# Interface swaps in a minibinder against Enterococcus FliJ

The target is the flagellar protein FliJ from Enterococcus.

Target sequence: MRRLEEIQTEERQLYSKEEALDSEANQVRRIKETYDQHLYEAKHFFDAICYQFHKNEQGNVYRALFDEFSQKSRQVMNELEKDEEELRRQKRKLSNQLEDIGYEKRKLLAEEENKT

Starting binder sequence: SNAEELLAKNRKFRSYQEEQIADLKAYVKKRKENDDDDDDDDIEKIIESIKEGEEAVEILEKIEELLEEIIEEEQ

Backbone model:
């Protein structure tokens, strides 16, 4: 059975890690949301280019460039989504660890009360 | 002209994408400082996505060049 001081130290460390995970998750979410908005605006812009030059031989060049841009941008979005999902998994694991340390702390405090 | 308006919009959009890449790089740096275990695949995949984002900016630069050529031909 661990001492109260050791349990309290571990609990503080877990809460500090939780704060870091929350900060990282917020940062990823903000980057993802901003990037998604910019991609939405890009589609309207590319539609305008495609309409302007649809009868021009260069129209095929613009279309090819837009397709490549969309593919690369989708890769960025996919990795942001994967990273956000991983941070959620880490937060669930940390939440379980905080639950376990909380039960251990209550058990120790209850045992100390009974011994007097 | 329409081409001049599209060029201005493309330049603004390129600037936004460059800012997003800078934000991604700052995020990766922060992740490495907070997480001593940097051997996981998640960091490497994010770094690879930064390269994809940089290549996307290069595509916007190519579009900008094509629009500039059209504007020159209109003059």
């Amino acid at each position: 059975m661990r001492r109260l001081e050791e349990i309290q130290t571990e609990e503080r460390q877990l809460y500090s890690k939780e704060e870091a995970l929350d900060s990282e998750a917020n940062q990823v979410r903000r980057i993802k949301e901003t990037y998604d908005q910019h991609l939405y605006e890009a589609k309207h812009f590319f539609d305008a280019i495609c309409y302007q030059f649809h009868k021009n031989e260069q129209g095929n060049v613009y279309r090819a460039l837009f397709d490549e841009f969309s593919q690369k941008s989708r890769q960025v979005m996919n990795e942001l989504e994967k990273d956000e999902e991983e941070l959620r998994r880490q937060k669930r694991k940390l939440s379980n660890q905080l639950e376990d340390i909380g039960y251990e702390k209550r058990k120790l405090l209850a045992e100390e009360e009974n011994k007097t | 002209s329409n081409a001049e308006e599209l060029l201005a919009k493309n330049r603004k959009f390129r600037s936004y994408q460059e800012e997003q890449i800078a934000d991604l790089k700052a995020y990766v740096k922060k992740r490495k400082e907070n997480d001593d275990d940097d051997d996981d695949d998640d960091i490497e995949k994010i770094i690879e996505s930064i390269k994809e984002g940089e290549e996307a900016v290069e595509i916007l630069e190519k579009i900008e060049e094509l629009l500039e050529e059209i504007i020159e031909e209109e003059q």

All structures and binding effects here are model predictions, so experiments might show something different.

## Binder helix 2 along target F69 and E79

The first mutant, A56Q, ranks far worse than the starting design, which remains the incumbent. Binder A56 sits in helix 2 with its methyl group against target F69. With glutamine there, the binder cannot be placed on the target with confidence. A likely reason is that a longer, polar side chain fits poorly where the helix passes close to an aromatic ring.

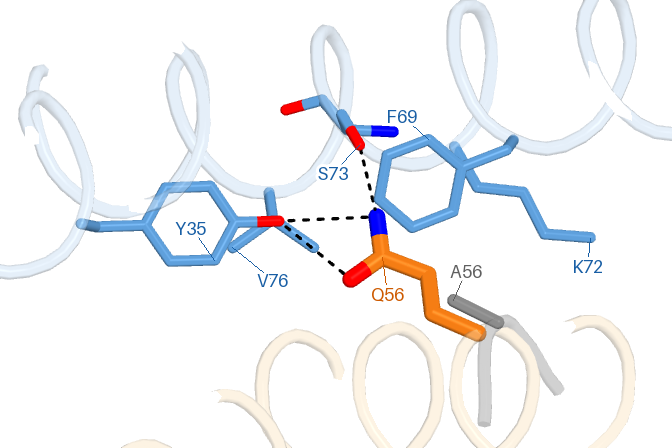
A56Q near target Y35, F69, K72 and V76, with the old side chain in gray, the new one in orange and target residues in blue. In every panel, a dashed line is a polar contact in that particular model; the text counts only contacts that most of the models share.

One turn along the helix, L60I is predicted to be damaging. Binder L60 also rests on target F69, and the mutant yields no reliable complex. Isoleucine matches leucine in size and is just as nonpolar, but it branches closer to the backbone, so the cost probably comes from its shape or its weaker preference for helices.

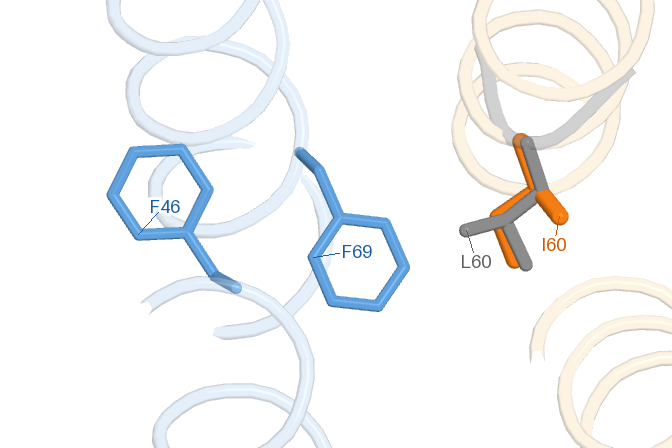
L60I beside target F46 and F69.

K45L, near the start of helix 2, ranks far worse than the incumbent. The binder's lysine lies against target E79, while the position of the leucine mutant is uncertain. Lysine forms no salt bridge here, but its positive charge may still suit this acidic stretch of the target better than a purely hydrocarbon side chain does.

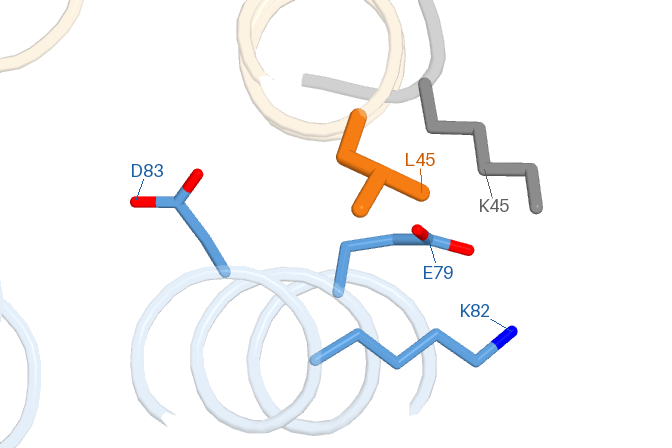
K45L with target E79, K82 and D83.

## The binding face of helix 1

The swap L24N is predicted to be severely damaging. Binder L24 reaches from helix 1 to target I31 and L80, forming a small hydrophobic cluster. Asparagine gives no dependable binding arrangement, plausibly because its amide would have to shed water among side chains that offer no hydrogen bonds in return.

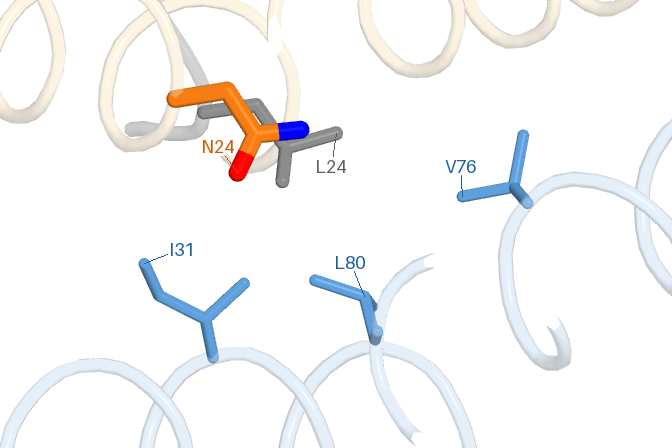
L24N among target I31, V76 and L80.

With R31E, the design ranks far worse. Binder R31, late in helix 1, lies along target E24 and forms a salt bridge with target D83. The mutant's contacts cannot be read reliably, but glutamate would bring a negative charge to those acidic residues, presumably turning attraction into repulsion.

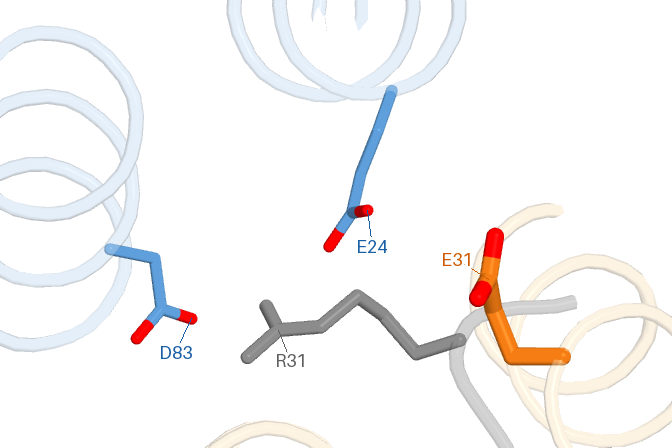
R31E facing target E24 and D83.

Toward the other end of helix 1, N10R ranks far worse than the incumbent. Binder N10 touches target F45, and with arginine the model finds no convincing fit. The long, charged side chain may be hard to accommodate beside the ring, although the original contact alone does not explain so large a loss.

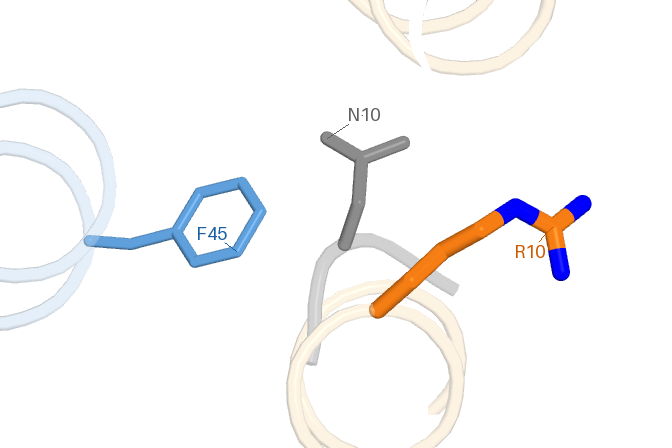
N10R next to target F45.

## Binder helix 2 by target F53 and Y62

L67E is predicted to be highly damaging. Binder L67, near the C-terminal end of helix 2, makes a nonpolar contact with target F53. The glutamate mutant has no well-defined place on the target, which is consistent with the cost of pressing a carboxylate against a hydrophobic surface.

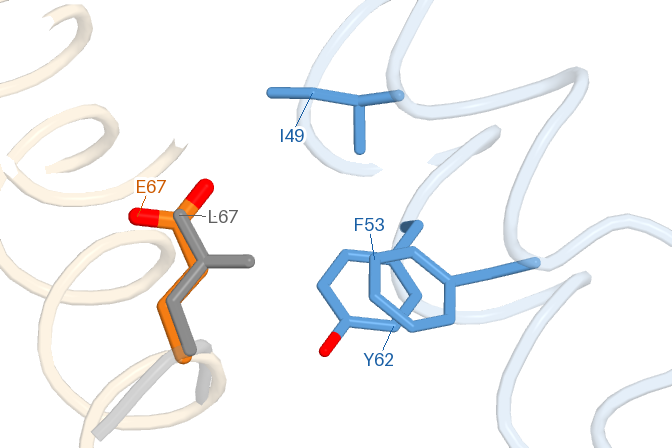
L67E with target I49, F53 and Y62.

At the neighboring position, L66M ranks better and becomes the incumbent. Binder L66 touches target Y62, and methionine keeps that contact while also reaching target V61. Its longer, unbranched side chain seems able to cover more of this patch without changing the nonpolar character of the contact. M66 is carried forward.

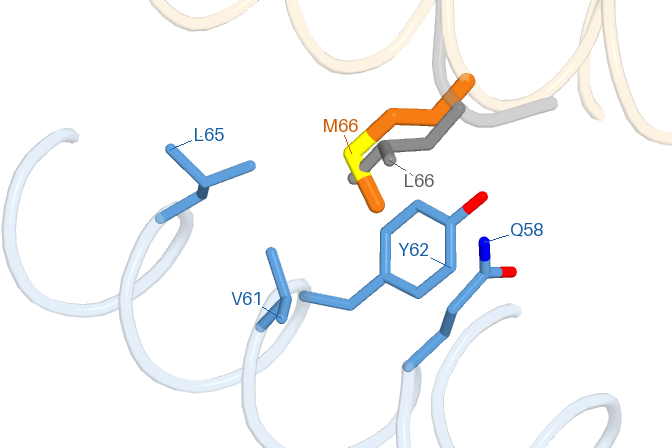
L66M alongside target Q58, V61, Y62 and L65.

## Around target D83

Made on the M66 incumbent, I46A ranks far worse. Binder I46, early in helix 2, nestles against target E79, L80 and D83. No trustworthy complex emerges with alanine. Cutting the side chain down to a methyl group probably leaves a gap against L80 and the carbon portions of its acidic neighbors.

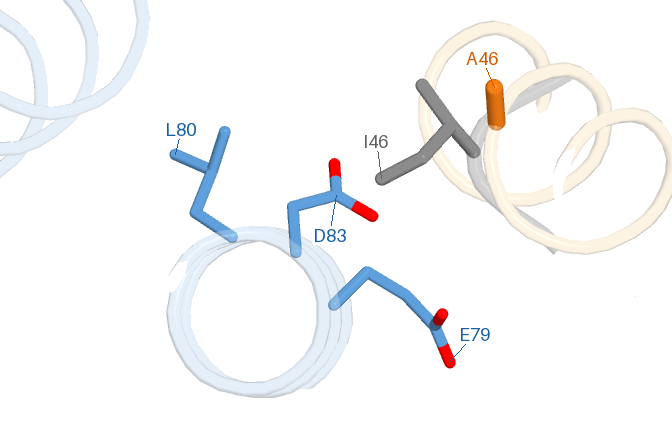
I46A opposite target E79, L80 and D83.

Y27L, in helix 1, is predicted to be damaging. Binder Y27 spreads across target E24, Q27, V28 and D83 and forms a hydrogen bond with D83, whereas leucine retains only target Q27 and V28. Elsewhere, binder Q20 gains a contact with target H38 and binder R31 a salt bridge with target E24, while binder I46 loses target E79 and binder I63 loses target Y62. The gains apparently do not make up for the missing reach of the ring and its hydroxyl group.

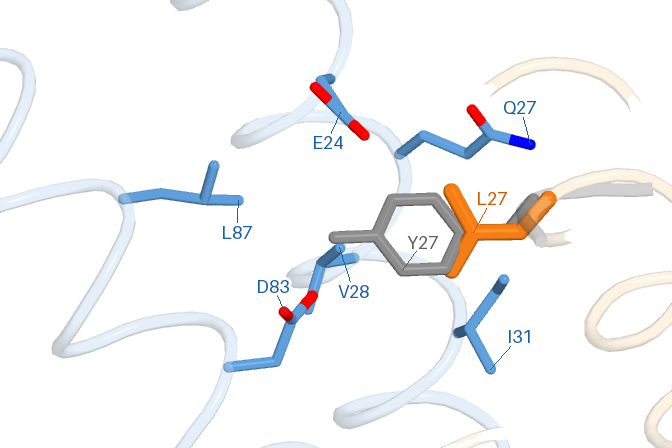
Y27L surrounded by target E24, Q27, V28, I31 and D83.

## Contacts with target L65, L80 and F53

The charge reversal K62E ranks far worse than the incumbent. Binder K62, in helix 2, leans on target L65, presumably through its methylene chain, and the mutant cannot be positioned reliably. Glutamate offers less nonpolar surface and adds negative charge to an already acidic binder. Either could matter, and the contacts do not settle which.

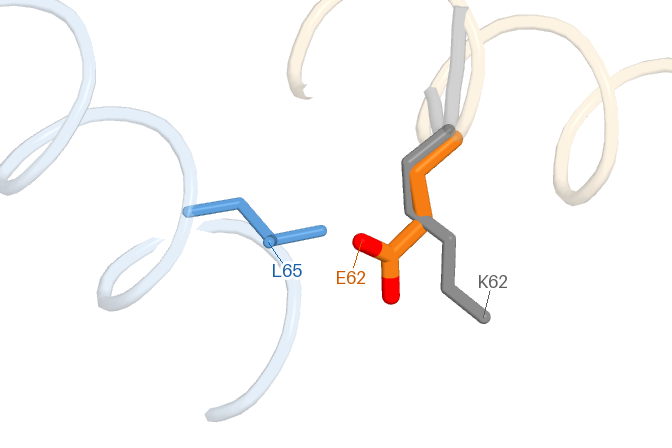
K62E beside target L65.

Back in helix 1, L24G is predicted to be severely damaging. Glycine removes the binder side chain that meets target I31 and L80, and the binding arrangement becomes uncertain. It may also loosen the helix, but since asparagine fares badly too, the simplest inference is that this position needs hydrophobic bulk.

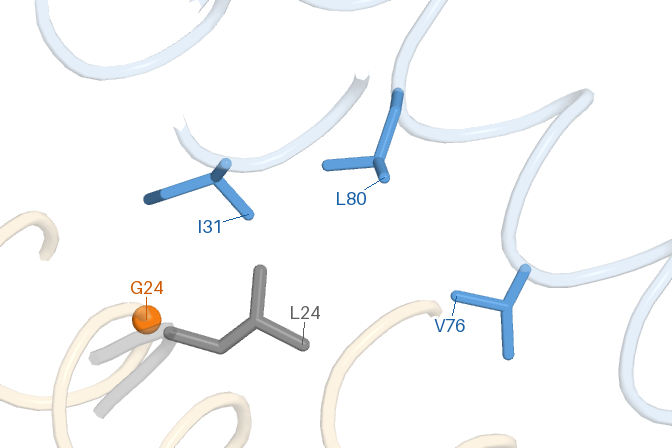
L24G with target I31, V76 and L80.

The L67Y mutant ranks far worse. In place of the binder leucine's contact with target F53, there is no credible complex to inspect. Tyrosine could in principle pair with that ring, but it may be too large or rigid here. Together with L67E, this suggests a preference for a moderately sized side chain without a polar tip.

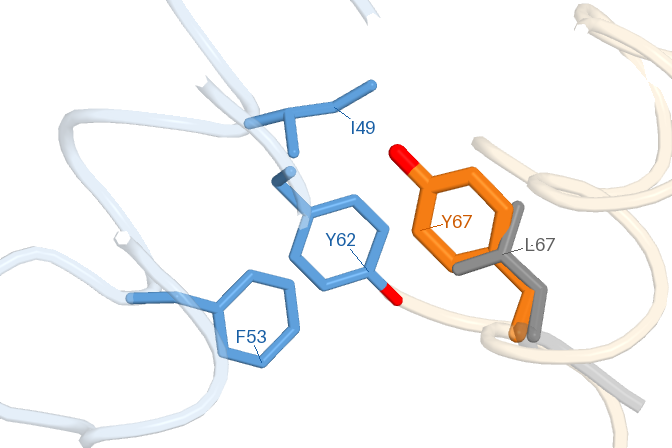
L67Y near target I49, F53 and Y62.

## Binder helix 1 along target H38 and F45

Q20D is predicted to be strongly advantageous, giving a new incumbent with both D20 and M66. Binder Q20, midway along helix 1, sits against target Y35. Aspartate preserves that contact and adds a hydrogen bond to target H38, suggesting that its short carboxylate is well placed to meet the histidine. Binder R31 also gains a salt bridge with target E24. That bridge may help, but it appears in Y27L as well, so it does not ensure a better rank by itself.

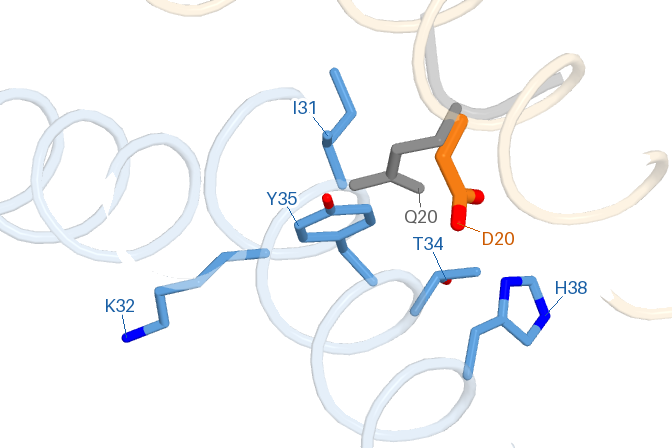
Q20D with target I31, T34, Y35 and H38.

L6F ranks about the same as the new incumbent and is not kept. Binder L6, near the start of helix 1, contacts target F45, I49 and F53. Phenylalanine holds on to these and extends to target A48 and Q52. The site appears to have room for a larger hydrophobic group, but leucine may already supply most of the useful packing.

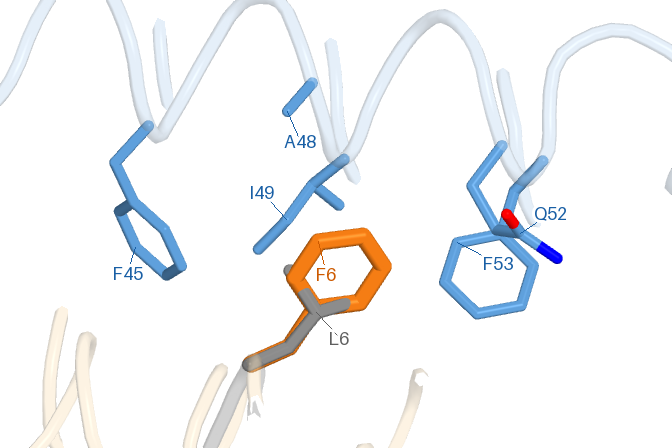
L6F among target F45, A48, I49, Q52 and F53.

## Acidic binder residues by target K72 and I31

In helix 2, E52N is predicted to be tolerated, with no real change in rank, so the incumbent stays. Binder E52 forms a salt bridge with target K72 and touches target Q75. Asparagine instead touches K72 and forms a hydrogen bond with Q75.

Farther away, binder M66 picks up target Q58, and binder D42 is no longer close to the like charge of target D83. Binder Q17 loses target F69, and binder I59 loses target K72. These gains and losses may roughly cancel.

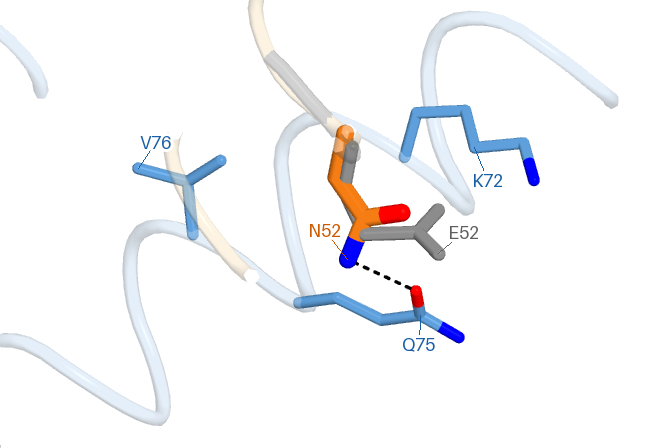
E52N facing target K72, Q75 and V76.

D23F ranks neither better nor worse to any clear degree, and the incumbent keeps its aspartate. Both side chains at this helix 1 position touch only target I31. Phenylalanine looks like the more natural partner for isoleucine, but it finds no new neighbors, perhaps because much of the ring stays in solvent.

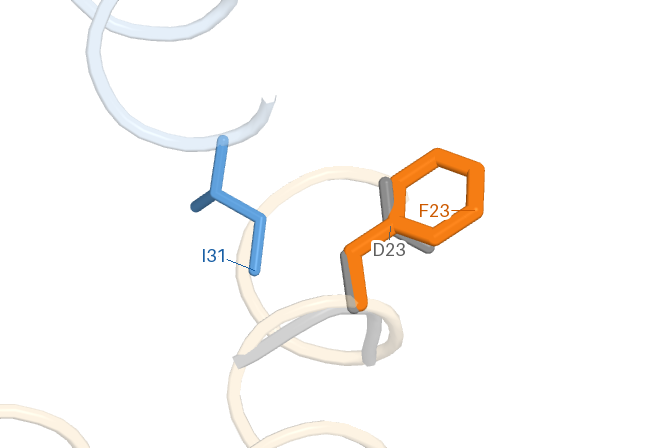
D23F next to target I31.

## The whole interface

The best design is Q20D+L66M, which ranks far better than the starting binder and has a confidently predicted interface.

Final binder sequence: SNAEELLAKNRKFRSYQEEDIADLKAYVKKRKENDDDDDDDDIEKIIESIKEGEEAVEILEKIEEMLEEIIEEEQ

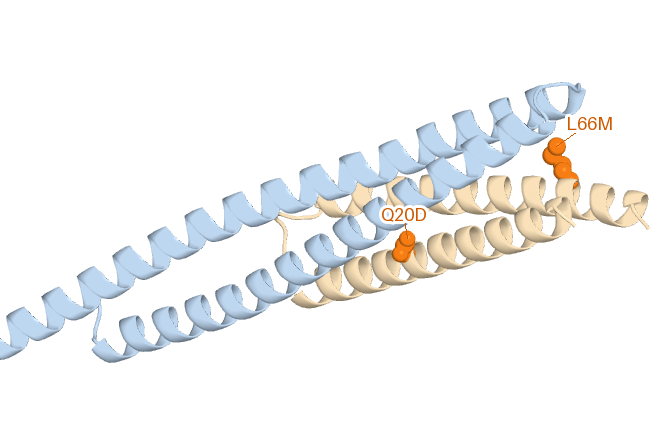
The final complex, with the target in pale blue, the binder in pale orange and the side chains of Q20D+L66M as orange spheres.

## What FliJ wants from a binder

The predictions favor two helices that present closely fitted nonpolar side chains along the target. On the binder, that means leucine at 24 by target L80, the bulk of isoleucine at 46, and a small alanine at 56 with leucine at 60 against target F69. Methionine is preferred to leucine at 66, where it spans target V61 and Y62.

The favored polar contacts come from binder D20, hydrogen bonded to target H38, binder Y27, hydrogen bonded to target D83, and binder R31, bridging target E24 and D83. The predictions also favor keeping binder N10, K45, K62 and L67, although K45 and L67 make no direct target contact in the final model. There is more freedom at binder positions 6 and 23, which accept phenylalanine, and at 52, which accepts asparagine, all without a clear gain.

The predictions argue against reversing the binder's positive charge at 31 or 62, replacing it with leucine at 45, and trimming the side chains at 24, 27 or 46. They also disfavor polar groups at 24, 56 or 67 and arginine at 10. Even a change of branching, as in L60I, can weaken predicted binding, so shape appears to matter as well as chemical class.